Client: Which surface of the target does the binder cover?

Consultant: A mostly helical patch, with leucines and a tryptophan among charged residues, on a VapC-family PIN domain ribonuclease from Thermus. The structures and binding effects here are computed rather than measured, so they may be mistaken.

Client: The binder is a nanobody, and numbering runs sequentially along each chain.

Target: MTALDTGFFLRLLEGHEGAKAKWQALVEGEEGLVSGLSLVELLRLGLKGALARQDAELLLKAIPAVCRVVWPDWGIGERAARLSHGLHLPLVDALILATALSANPLSCQHGSPSSDPADP

Starting design: QVQLQESGGGLVQAGGSLRLSCAASGHTSILKTMGWFRQAPGKEREFVGAIHLNVGYTSYADSVKDRFTISRDNAKNTVYLEMNNLKPEDTAVYYCAAARESLIGILEPEDFDYWGQGTQVTVSS

How do they meet?

Consultant: In the binder's CDR2, His52, Val55 and Tyr57 gather around target Leu58, while Asn54 hydrogen-bonds to the backbone of target Leu13. CDR1's Lys32 and CDR3's Ser102 engage target Asp55, and CDR3's Ile104 lies against target Glu57, Leu58 and Lys61.

Client: What do I104V and L107A do in CDR3?

Consultant: The mutant outperforms the start in silico, so both swaps stay. Val104 keeps isoleucine's contacts with target Glu57, Leu58 and Lys61, and binder position 107 has no steady contact either way. The contacts don't explain the gain.

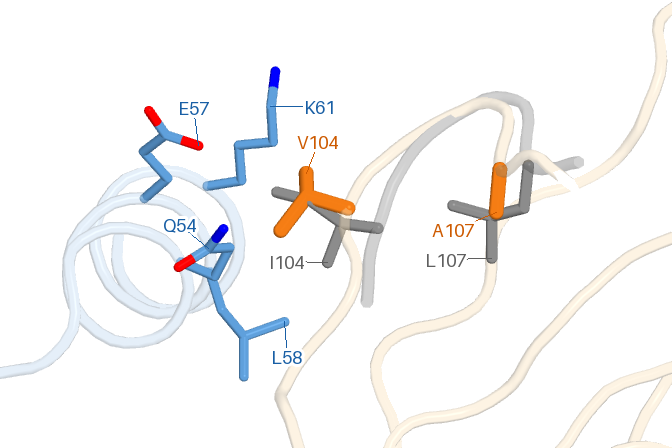
I104V and L107A near target Gln54, Glu57, Leu58 and Lys61, with old side chains gray, new ones orange and target residues blue. Each close-up shows one of several predicted models, with close polar atoms joined by dashes; a bond that most other predictions lack is treated as absent in the text.

Client: And adding G56L and E108S?

Consultant: Computed binding goes up sharply, making this the best design so far. Binder Gly56 had no steady contact, but leucine rests on target Trp23, while binder Val55 trades its packing there for target Leu59. Position 108 stays off the target, so the added hydrophobic contact is the likelier cause, though neither swap is isolated.

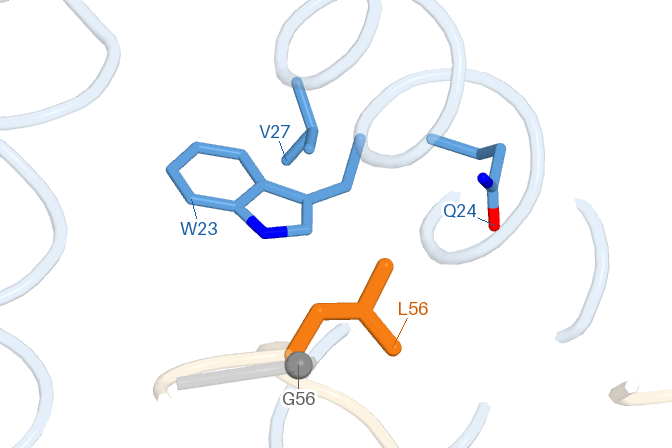
G56L beside target Trp23, Gln24 and Val27.

Client: What about H52A, Y57K and L103F?

Consultant: The calculation strongly disfavors them and finds no reliable pose. Binder His52 and Tyr57 both covered target Leu58, which Leu103 only grazed. Removing both rings may uncover that leucine.

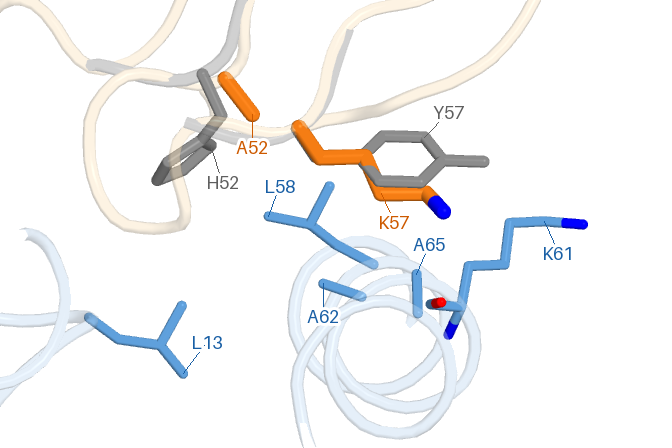
Y57K and H52A laid onto the earlier design's pose, with target Leu13, Leu58, Lys61 and Ala62.

Client: Suppose we pair N54G with Y57R?

Consultant: That mutant badly underperforms in silico, and its placement is uncertain. Glycine lacks the side chain that binder Asn54 set against target Leu13 and Lys20. Arginine brings positive charge where tyrosine touched target Lys61, which could be repulsive.

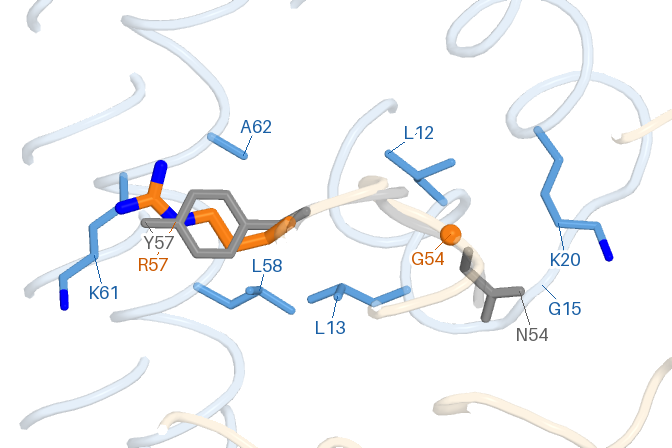
Y57R and N54G with target Leu13, Lys20, Leu58, Lys61 and Ala62.

Client: How about Y57F, S102R and L103F?

Consultant: Computed binding drops steeply. Binder Phe57 keeps tyrosine's contacts, while Phe103 loses a faint one with target Leu58. Arg102 replaces serine's hydrogen bond to target Asp55 with a salt bridge, but binder Lys32 loses its own. The two cations may compete for one carboxylate.

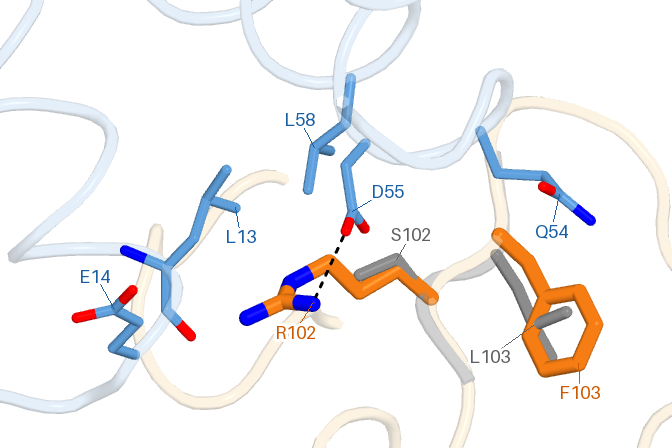
S102R and L103F near target Gln54, Asp55 and Leu58.

Client: And N54F with Y57K?

Consultant: The pair is disfavored by the calculation. Binder Phe54 gives up asparagine's hydrogen bond and lies against target Leu13, Gly15 and Lys20. Lys57 still reaches target Leu58 but loses Lys61 and Ala62, suggesting that a flexible, charged chain covers this helix less well than a ring.

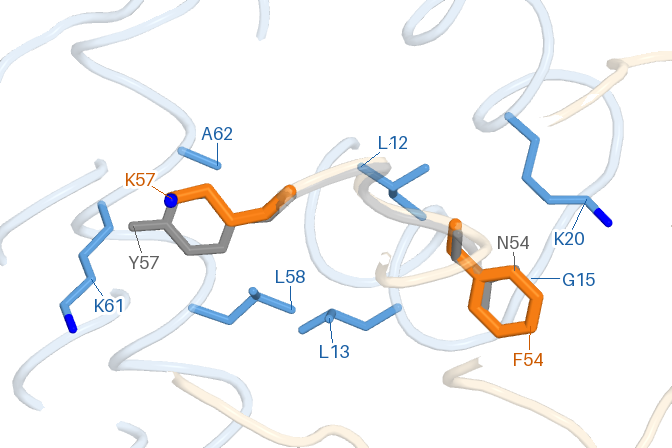
N54F and Y57K with target Leu13, Gly15, Lys20, Leu58, Lys61 and Ala62.

Client: What happens with L56A and V104T?

Consultant: Computed binding goes down. Binder Ala56 no longer reaches target Trp23, though Val55 regains that contact. Thr104 hydrogen-bonds to target Lys61 but lets go of Glu57. The new bond apparently doesn't repay the lost packing.

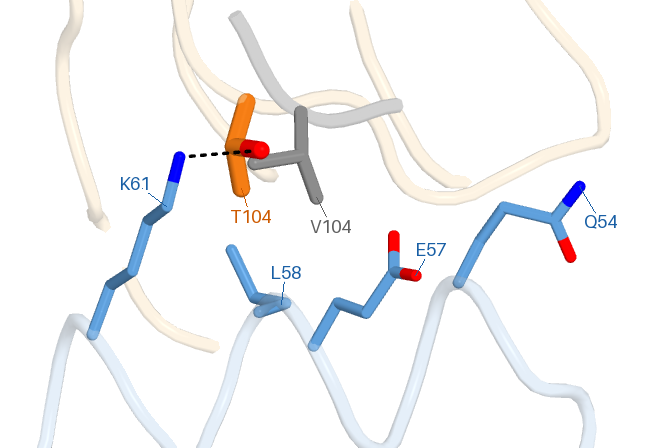
V104T beside target Glu57, Leu58 and Lys61.

Client: Take V55L, L56V and Y57K together.

Consultant: They underperform in silico by a wide margin, with no dependable pose. Binder Val55 nestled among target Leu12, Leu58 and Leu59, where leucine may fit poorly. Its neighbors' contacts with target Trp23 and Lys61 are also at stake, so the blame can't be assigned.

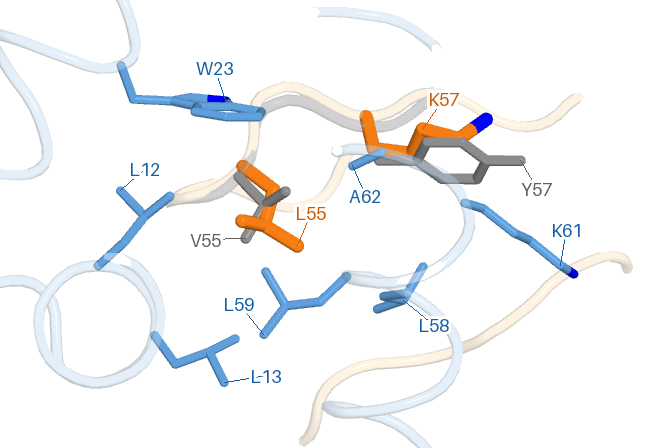
V55L and Y57K with target Leu12, Trp23, Leu58, Leu59 and Lys61.

Client: What of I30S and N54F?

Consultant: Computed binding is essentially unchanged, so neither is kept. Binder position 30, in CDR1, has no steady contact before or after. Phe54 again exchanges a hydrogen bond for packing on target Leu13, Gly15 and Lys20. That looks like an even trade, which points to Y57K as the trouble in the N54F and Y57K mutant.

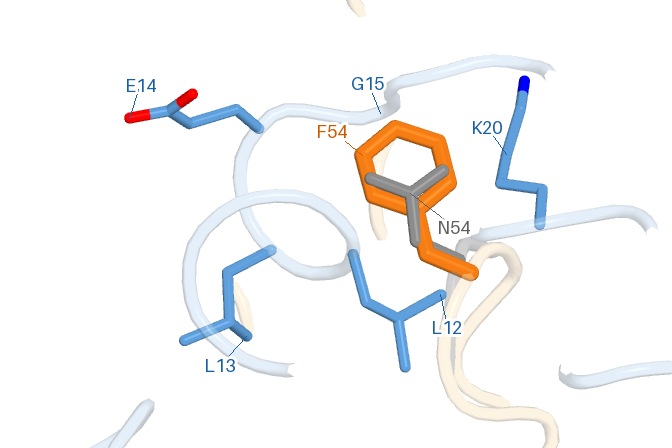
N54F beside target Leu13, Gly15 and Lys20.

Client: And K32Y with S102D?

Consultant: This mutant is heavily disfavored by the calculation, and no clear pose emerges. Binder Lys32 and Ser102 were the polar partners of target Asp55. Tyrosine can't form the salt bridge, and aspartate would probably repel that acid.

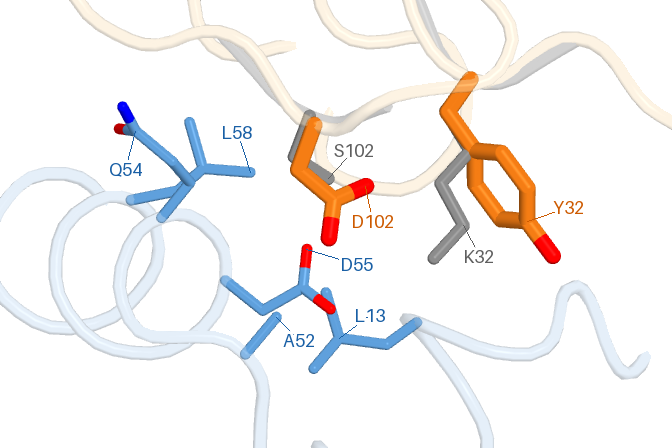
S102D and K32Y laid onto the earlier design's pose, with target Gln54, Asp55 and Leu58.

Client: How do L56T, Y57N and V104A fare?

Consultant: Computed binding falls a long way. Binder Thr56 only skims target Trp23, Asn57 loses target Lys61, and Ala104 merely brushes target Glu57. Three smaller side chains presumably bury too little surface.

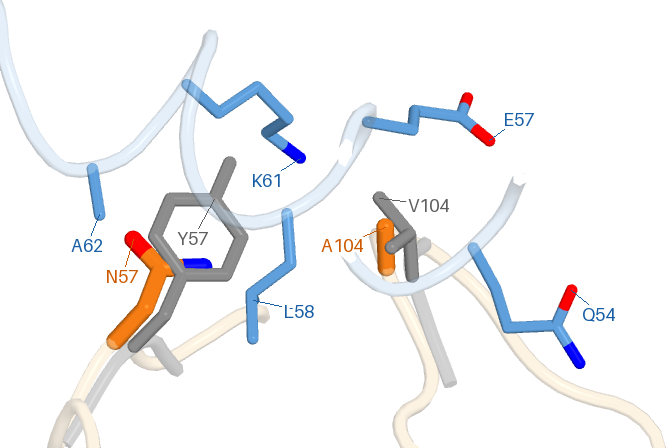
Y57N and V104A with target Glu57, Leu58, Lys61 and Ala62.

Client: What about K32R, N54F and I106E?

Consultant: This mutant outperforms the best design so far in silico, and all three swaps carry forward. Binder Phe54 packs as before, and Val55 regains target Trp23. Binder Arg72 no longer sits near the like-charged target Lys20, although that also happened with I30S and N54F, without benefit. Arg32 loses the salt bridge to target Asp55 and just grazes Leu13, while position 106 stays out of steady contact. No single swap clearly explains the gain.

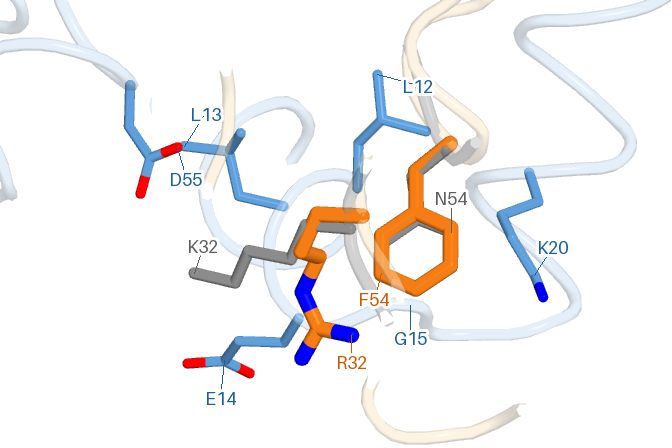
N54F and K32R with target Leu13, Gly15, Lys20 and Asp55.

Client: From there, V55T and V104I?

Consultant: The calculation disfavors them. Binder Thr55 keeps target Leu12 and the backbone hydrogen bond to Trp23, but loses valine's packing on Trp23, Leu58 and Leu59. A hydroxyl probably suits this oily pocket less than a methyl does. Binder Ile104 also loses target Lys61.

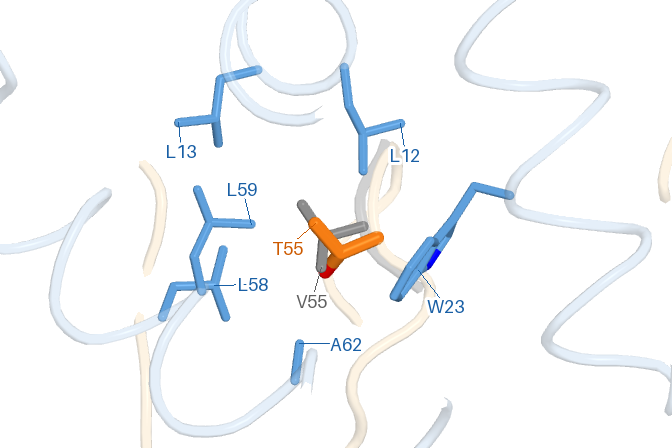
V55T among target Leu12, Trp23, Leu58 and Leu59.

Client: And L56Y with L103I?

Consultant: Computed binding goes down markedly. Binder Leu56 now rests on target Gln24, and tyrosine adds Trp23, but neighboring Val55 loses target Leu59. Binder Ile103 loses the slight touch on target Leu58. The bulky ring may nudge Val55 out of place.

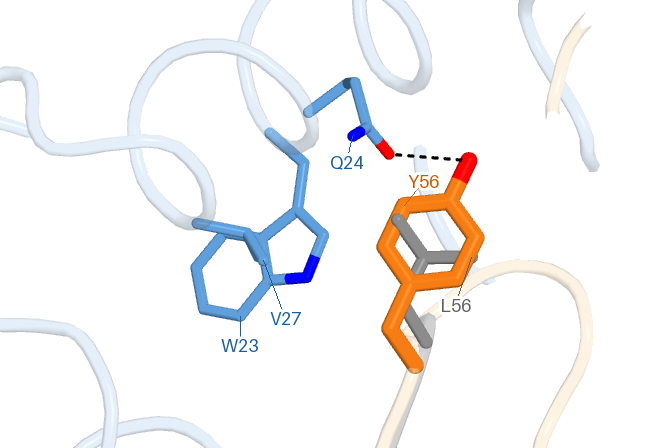
L56Y beside target Trp23, Gln24 and Val27.

Client: Next, F54Y, L56F and Y57G?

Consultant: They underperform severely in silico, leaving no trustworthy pose. Glycine removes the binder ring that spanned target Leu58, Lys61 and Ala62, a plausible cause. The added bulk at binder positions 54 and 56, previously against target Lys20 and Gln24 respectively, may contribute.

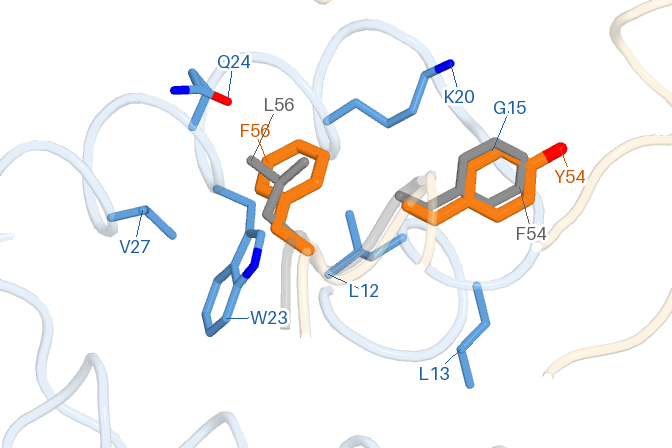
F54Y and L56F with target Leu13, Gly15, Lys20, Trp23 and Gln24.

Client: What do R32K, F54L and S102V give?

Consultant: A large fall in computed binding. Binder Leu54 keeps phenylalanine's contacts, but Lys32 doesn't recover its salt bridge. Val102 touches target Gln54 and cannot make serine's hydrogen bond to Asp55. Binder Val55 also loses target Leu12 and its packing on Trp23, and Val104 loses target Glu57. Leaving Asp55 unpartnered may loosen the whole fit.

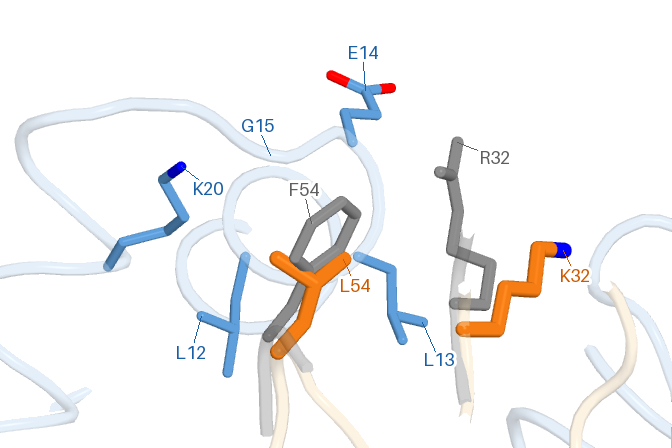
F54L and R32K with target Leu13, Gly15 and Lys20.

Client: And H52F, F54M and V104H?

Consultant: The calculation strongly disfavors this mutant and can't place it with confidence. Binder His52 and Val104 both touched target Leu58, where larger side chains may be crowded. Methionine also replaces the ring against target Leu13 and Lys20, and the effects can't be separated.

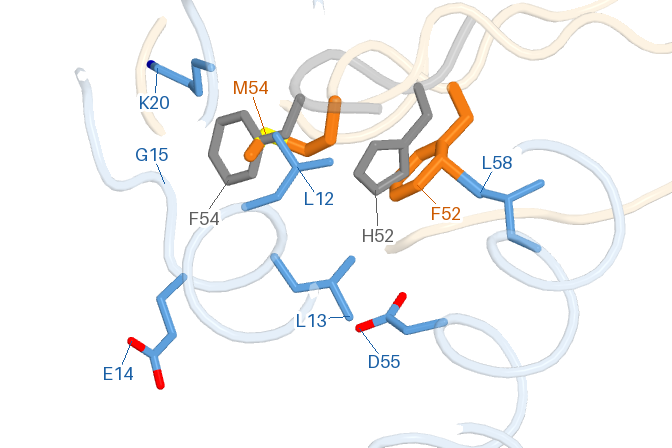
F54M and H52F with target Leu13, Gly15, Lys20 and Leu58.

Client: Which design comes out best overall?

Consultant: The one carrying K32R, N54F, G56L, I104V, I106E, L107A and E108S. It far outperforms the start in silico, with a confidently predicted interface.

Final design: QVQLQESGGGLVQAGGSLRLSCAASGHTSILRTMGWFRQAPGKEREFVGAIHLFVLYTSYADSVKDRFTISRDNAKNTVYLEMNNLKPEDTAVYYCAAARESLVGEASPEDFDYWGQGTQVTVSS

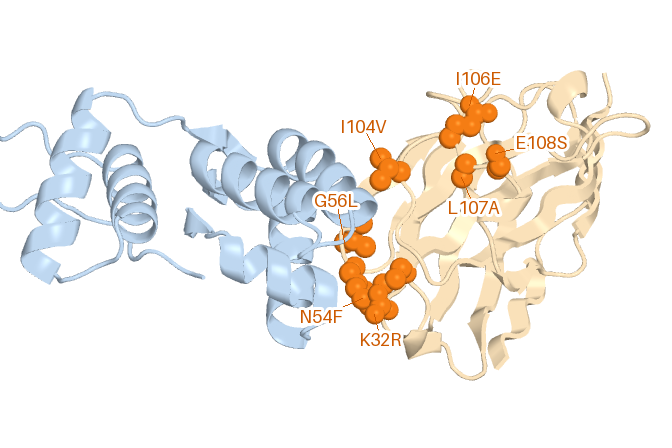
The final complex, with the target pale blue, the binder pale orange and side chains that differ from the start as orange spheres.

Client: So what does this target want from a binder?

Consultant: The predictions favor hydrophobic coverage around target Leu58, mostly from CDR2. Binder Val55 fills the pocket of target Leu12, Trp23, Leu58 and Leu59, with His52 alongside and Tyr57 spanning target Leu58, Lys61 and Ala62. Leucine suits binder position 56, near target Trp23 and Gln24, and valine suits 104. Position 54 accepts asparagine or phenylalanine against target Leu13 and Lys20.

For polar contacts, they favor the small hydrogen-bond donor Ser102 facing target Asp55, while the salt bridge from binder position 32 appears dispensable. Framework Asn74 adds a hydrogen bond to target Gln24.

They argue against charged or small residues at binder position 57, a polar or larger one at 55, rings or short side chains at 56, and replacing His52 or Ser102. Because the swaps came in groups, each preference remains an inference.